Mutating a helical minibinder against a DUF721 protein

The starting design was an 80-residue minibinder whose two helices lay against a largely helical face of the target, a DUF721 domain-containing protein from an Elusimicrobiota bacterium. All structures and effects on binding described here came from a structure prediction model, so they are presumably reasonable guesses rather than measurements.

Target sequence: MINLLHTFFSKSTFLMKDFVKSADVLKKIFYNLGISENLTKLYFIWEEVVGPKLAKKIQLCGVKKDVLLVTVETPAHHHYLKLHKKDWLEKINKMCSKESEVVYNDIKVIRL

Starting design: DEDEEEEDELEEILRAYYQMYSYLRRLLRILLDYIRRAKRSGSASDAAKLAQAEAAARVLRREMAEVARAYDEVARRARQ

In silico complex, binder last:
Amino acid sequence: MINLLHTFFSKSTFLMKDFVKSADVLKKIFYNLGISENLTKLYFIWEEVVGPKLAKKIQLCGVKKDVLLVTVETPAHHHYLKLHKKDWLEKINKMCSKESEVVYNDIKVIRL
Amino acid sequence: DEDEEEEDELEEILRAYYQMYSYLRRLLRILLDYIRRAKRSGSASDAAKLAQAEAAARVLRREMAEVARAYDEVARRARQ
């Protein structure tokens, strides 16, 4: 994630050099919160695959091995997830294959 | 043509700022979702992490405001 920010600054002629220092601080804080760069990329992929509105209702919370962990707002959203699980996994894996060797095999609903 | 080259450069810069703002907004959403879940759980052991997350959210909002101001400045030049 932070690497993508540096790419944008490079293309835009170094207009915000002080942001690089803030990006390093943000990277360290995210790491301390357990929000890795890989997990951040996965959050973006999730939103792209399911759509920004639905991602607020079926929220990606993390990963355990090859299983995506999500929360659902209502039983209807849980049912919707079951209907689309295969399609969503295929799209997620297609987008992840460019950056990772992990193949996700399931999406599991958890409670926080 | 110098005018066309400058307009193309300004347009490229505007696109980069727009993409940057969009990514910062997504990062802020991830962090706000984390904060919401942490407050809901009520775990005392997470108090320090919650404070860090809220500090990070303030940093993100500040950076987004700086990008928006930079976008507006470049957009103003592009209209001239």

On the binder's first helix, M20, L24, L27 and I30 covered a hydrophobic surface that included target F19, F30 and F44, while R26 and R29 paired with nearby target glutamates. The second helix ran along target S22, L26, I29 and L33. Each round mutated the running best, initially this design.

Round 1 made Q19R in the first helix, and predicted binding was essentially unchanged. The glutamine had rested against target F8. The variant could not be placed reliably on the target, so what the longer, charged arginine did there remained unknown. The mutation was not kept.

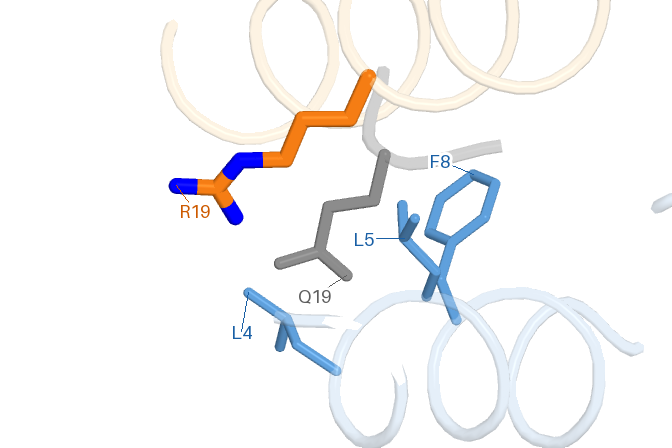
Q19R near target L4, L5 and F8, with the old side chain in gray, the new one in orange and target residues in blue. The close-ups each come from a single predicted structure, whose polar contacts are dashed; only those that persist from model to model count as bonds in the text.

Round 2 tried Y17A+R26E+A56K, which was predicted to impair binding and was dropped. Binder Y17 had touched target L15, A56 had faced target I29, and R26 had formed salt bridges with target E47 and E48. No dependable new arrangement emerged. Repulsion between glutamates, lost aromatic packing and crowding by lysine were all plausible causes, and could not be separated.

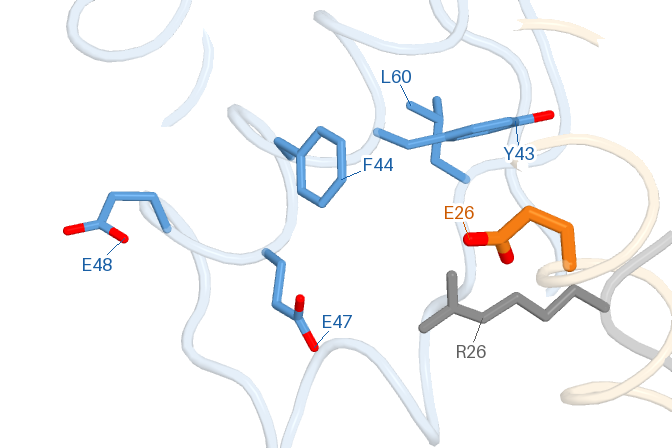
R26E beside target Y43, F44, E47 and E48.

In round 3, the predicted effect of R26Y was negative, so arginine stayed. Besides pairing with the target's glutamates, R26 had lain against target F44. Tyrosine could offer packing but no positive charge, although its actual contacts were too uncertain to describe.

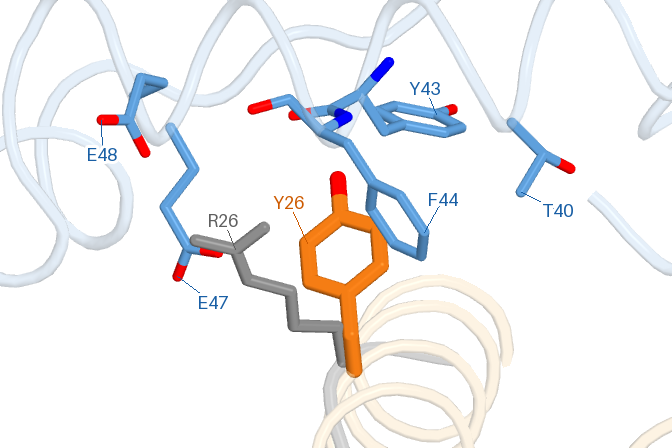
R26Y laid onto the earlier pose, near target F44, E47 and E48.

Round 4 combined Q19L+R29L+I30F, with a negative predicted effect, and the starting design remained the running best. The variant's position was unresolved. Leucine could not preserve the salt bridge from R29 to target E47, and phenylalanine may have fitted poorly where I30 had nestled among target I35, Y43 and F44. The change beside target F8 might also have contributed.

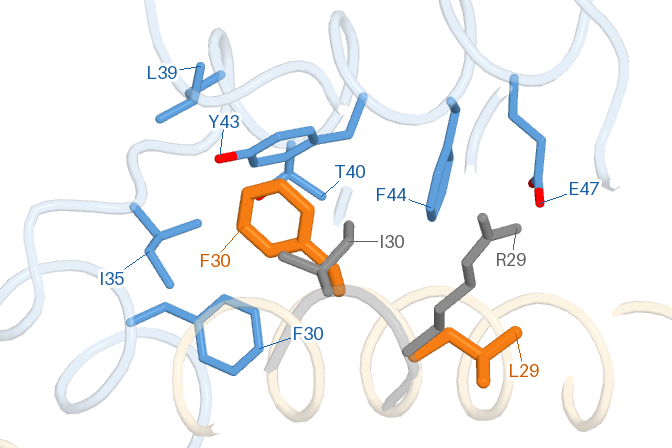
I30F and R29L superimposed on the earlier pose, with target F30, I35, Y43, F44 and E47.

Round 5 tested R26F, which left predicted binding about the same and was not adopted. Its contacts could not be established. Phenylalanine cannot form the arginine's salt bridges either, so loss of charge alone seemed an inadequate explanation for the tyrosine result. Why the two aromatic residues differed was unclear.

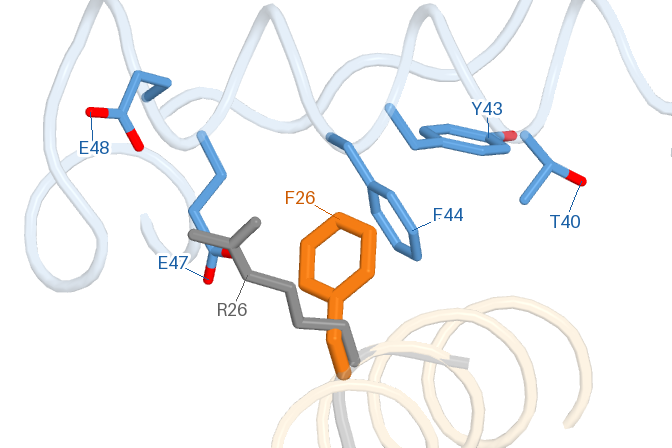
R26F overlaid on the earlier pose, near target Y43, F44, E47 and E48.

Round 6 introduced E63M in the second helix and was predicted to improve binding. The glutamate had touched target S22 and hydrogen-bonded to it. Methionine gave up that bond but packed against target F19, S22, A23 and L26, while binder V59 gained contact with target S22 and binder V67 with target F19. A flexible, nonpolar side chain apparently suited this mostly hydrophobic patch better than a carboxylate, which is costly to take out of water. This variant became the running best.

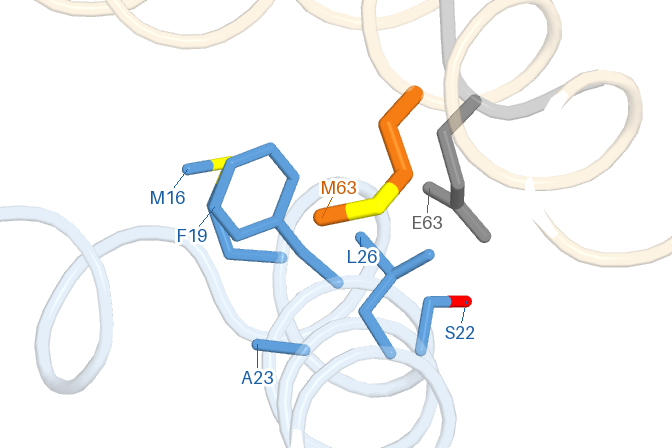
E63M among target F19, S22, A23 and L26.

For round 7, I30E+V59I+M63F, the predicted effect was strongly negative, and the set was discarded. Binder I30 had lain against target Y43 and F44, while V59 and M63 shared the surface around target S22 and L26. The model gave no trustworthy placement afterward. A charge against aromatic rings could have been costly, as could added bulk at neighboring positions on the second helix.

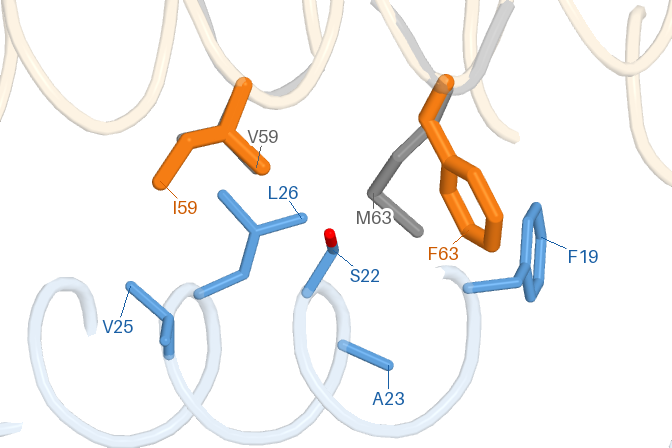
M63F and V59I laid onto the earlier pose, beside target F19, S22, A23 and L26.

Round 8 made only A56V, which was predicted to impair binding severely. The alanine had sat against target I29, and the valine's contacts could not be determined. Such a large penalty for a modest increase in size suggested that the helices approached too closely here to admit a branched side chain. Valine's weaker preference for helices may have added to the cost. Alanine was retained.

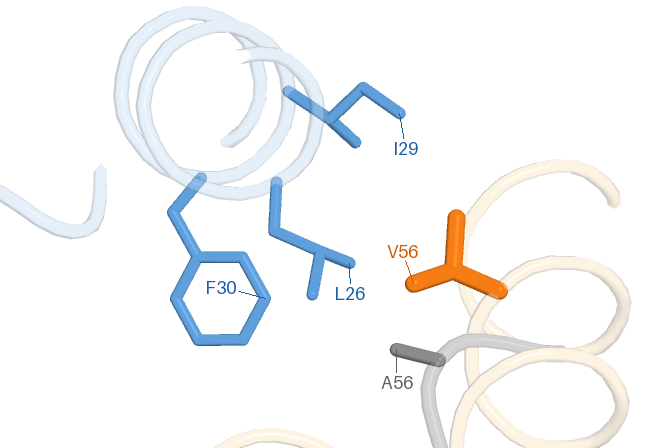
A56V facing target L26, I29 and F30.

In round 9, L60A was predicted to improve binding greatly. The leucine had packed against target L26, which the alanine scarcely reached, and the binder shifted its position. On the first helix, Y23 now met target F19, L27 met target L26, and R25 formed a salt bridge with target E47. In exchange, binder R26 lost a hydrogen bond to the backbone of target F44, M63 left target A23, and V67 left target F19. The leucine had perhaps acted as a wedge, keeping the binder from a better overall fit. L60A was carried forward with E63M.

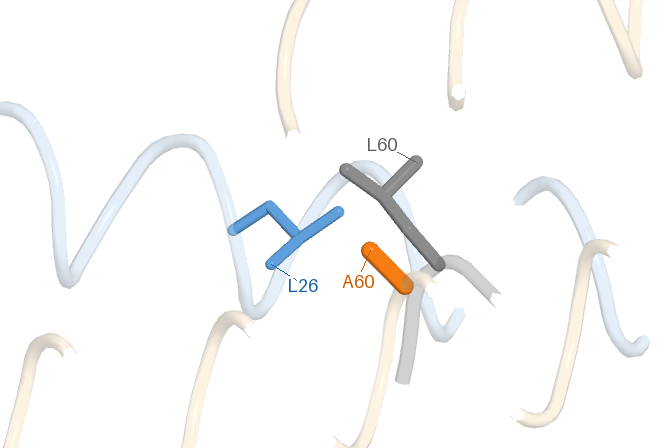
L60A opposite target L26.

Round 10 paired D33I+E73W, and the predicted effect was positive. Binder position 33 traded a hydrogen bond to target Q59 for packing against target C61. At position 73, tryptophan gave up a salt bridge with target K11 and lay across target T7, F8 and K11. Binder I30 and Y34 also gained contact with target I35. Broader nonpolar contact may have outweighed the lost polar interactions, though neither mutation could be credited alone. Both entered the running best.

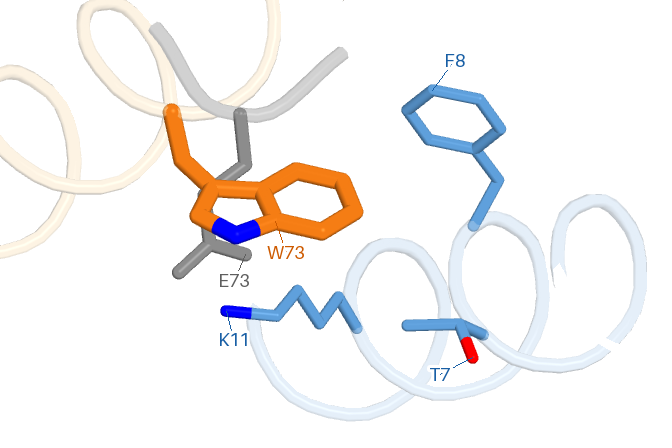
E73W alongside target T7, F8 and K11.

Round 11 tried L10Y+L27S, with a large negative predicted effect, and neither was kept. Tyrosine maintained the contact that L10 had made with target F8. Serine, however, only grazed target L26 and F30 and no longer reached F44, all of which L27 had packed against. A small polar residue in this hydrophobic center was the likelier cause, although it was not tested separately.

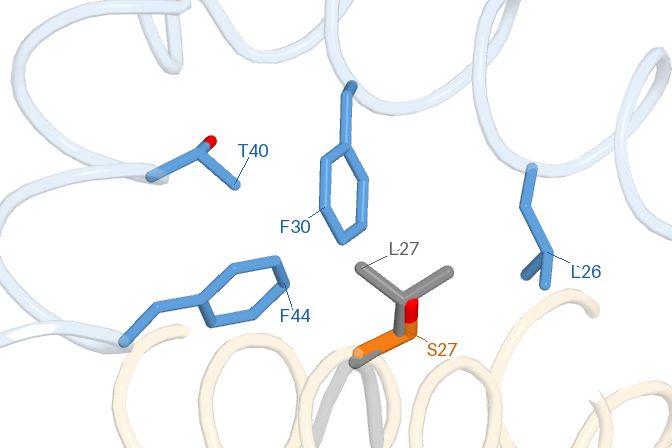
L27S among target L26, F30 and F44.

Round 12 made W73E+R77A and was roughly neutral for predicted binding, leaving the running best as it was. The restored glutamate touched target F8 and recovered its salt bridge with target K11. Alanine still met target F8, as R77 had, and binder E6 and L10 picked up target L5. This end of the interface appeared to accept different solutions, so the tryptophan was probably not essential.

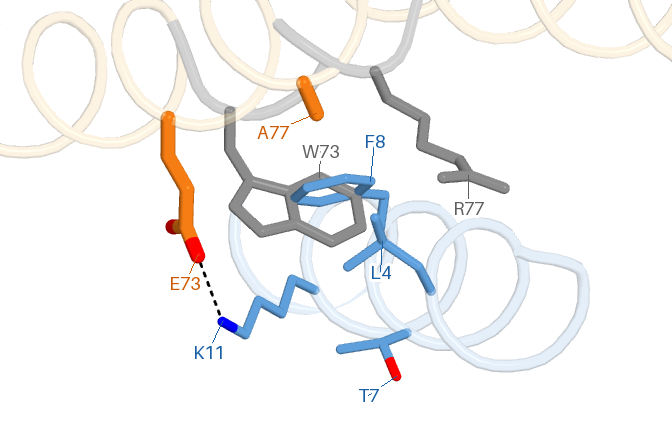
W73E and R77A near target L4, T7, F8 and K11.

In round 13, M20V+L27K+R29K was predicted to impair binding sharply and was rejected. Binder M20 had covered target L15, M16 and F19, L27 had occupied the hydrophobic center, and R29 had paired with target E47. The new contacts were uncertain. R29K preserved its charge, so suspicion fell mainly on burying a lysine at position 27 or shortening the side chain at position 20.

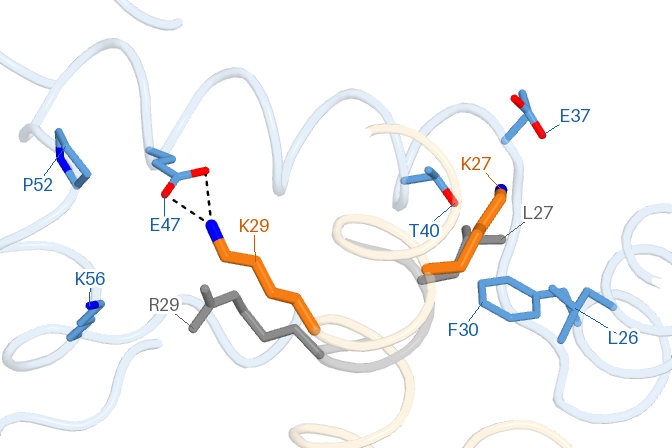
L27K and R29K with target L26, F30, T40 and E47.

Round 14 tested M20R alone, and its predicted effect was negative. Arginine still lay against target M16 and F19 but missed L15, which binder M63 also ceased to touch. Its hydrocarbon stem could evidently imitate part of the methionine, whereas its charged tip was presumably ill suited to these nonpolar neighbors. Methionine stayed.

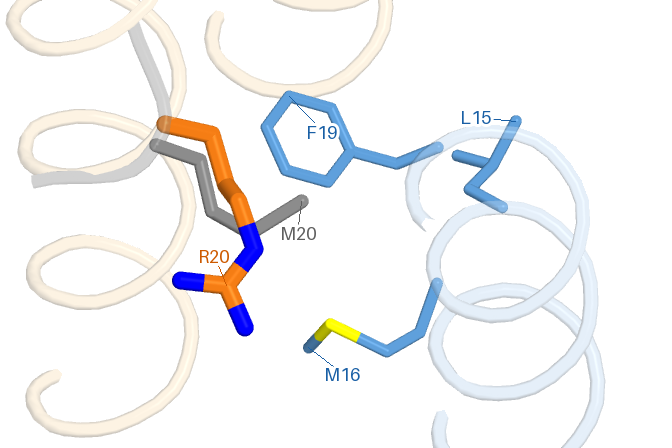
M20R beside target L15, M16 and F19.

Round 15 made I30M, which had a strongly negative predicted effect and was set aside. Methionine kept the isoleucine's contacts with target F30, T40 and Y43 but lost target I35. That difference alone hardly explained the size of the penalty. The site may have required the compact, branched shape of isoleucine as well as its hydrophobicity, a reading consistent with the earlier combinations containing I30F and I30E.

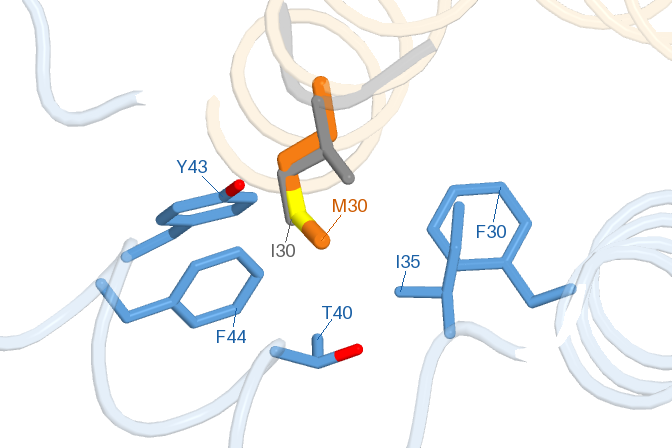
I30M among target F30, I35, T40, Y43 and F44.

Round 16 combined L24A+R29D+A56G, was predicted to improve binding, and became the running best. Alanine at position 24 kept the leucine's contact with target F19, while glycine at position 56 only brushed target L26 and I29. Along the second helix, Q52 gained target N32, A53 gained target L33, and M63 regained target A23 while leaving L15 and D18. Binder D29 replaced a salt bridge with a like charge near target E47, but a similar unfavorable pairing between binder E66 and target D18 disappeared. The smaller side chains may have let the helices settle closer, and the aspartate may merely have been tolerated, but their contributions were not isolated.

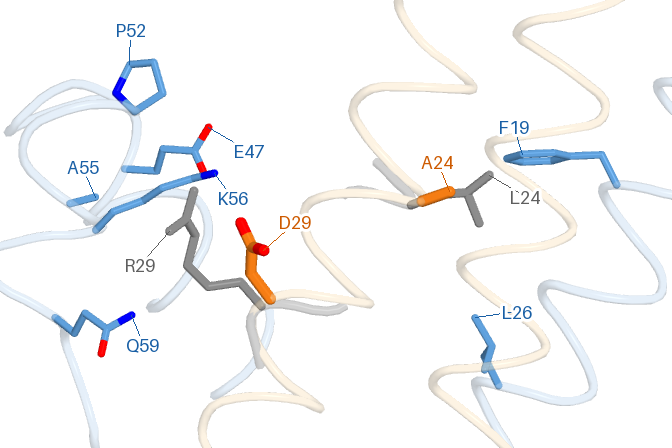
R29D and L24A with target F19, L26, E47 and K56.

The design from round 16 was the best overall. It carried L24A+R29D+D33I+A56G+L60A+E63M+E73W, had a confidently modelled interface, and was predicted to bind far better than the starting design.

Final design: DEDEEEEDELEEILRAYYQMYSYARRLLDILLIYIRRAKRSGSASDAAKLAQAEAGARVARRMMAEVARAYDWVARRARQ

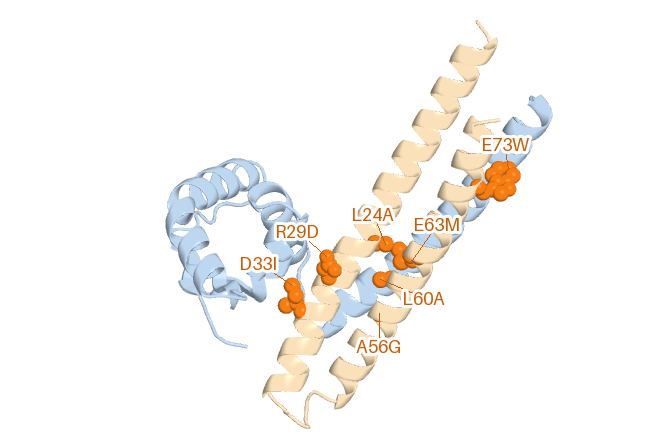
The whole final complex, with the target in pale blue, the binder in pale orange and side chains that differ from the start as orange spheres.

For this target, the predictions favored a binder that covered the hydrophobic surface formed by L15, F19, L26, F30, I35 and F44 with nonpolar side chains of suitable shape. On the binder, that meant methionine at positions 20 and 63, leucine at 27 and isoleucine at 30. Opposite target L26 and I29, they favored small residues, with alanine at binder position 60 and alanine or glycine at 56.

The margins were more permissive. Binder R25 and R26 complemented the acidic patch at target E47 and E48, but the salt bridge from position 29 appeared dispensable. Isoleucine at position 33 was accommodated against target C61, and position 73 accepted tryptophan or, together with R77A, glutamate. The predictions argued against charged or small polar residues in the hydrophobic center, against even a nonpolar replacement for binder I30, and against bulk at binder positions 56 and 60.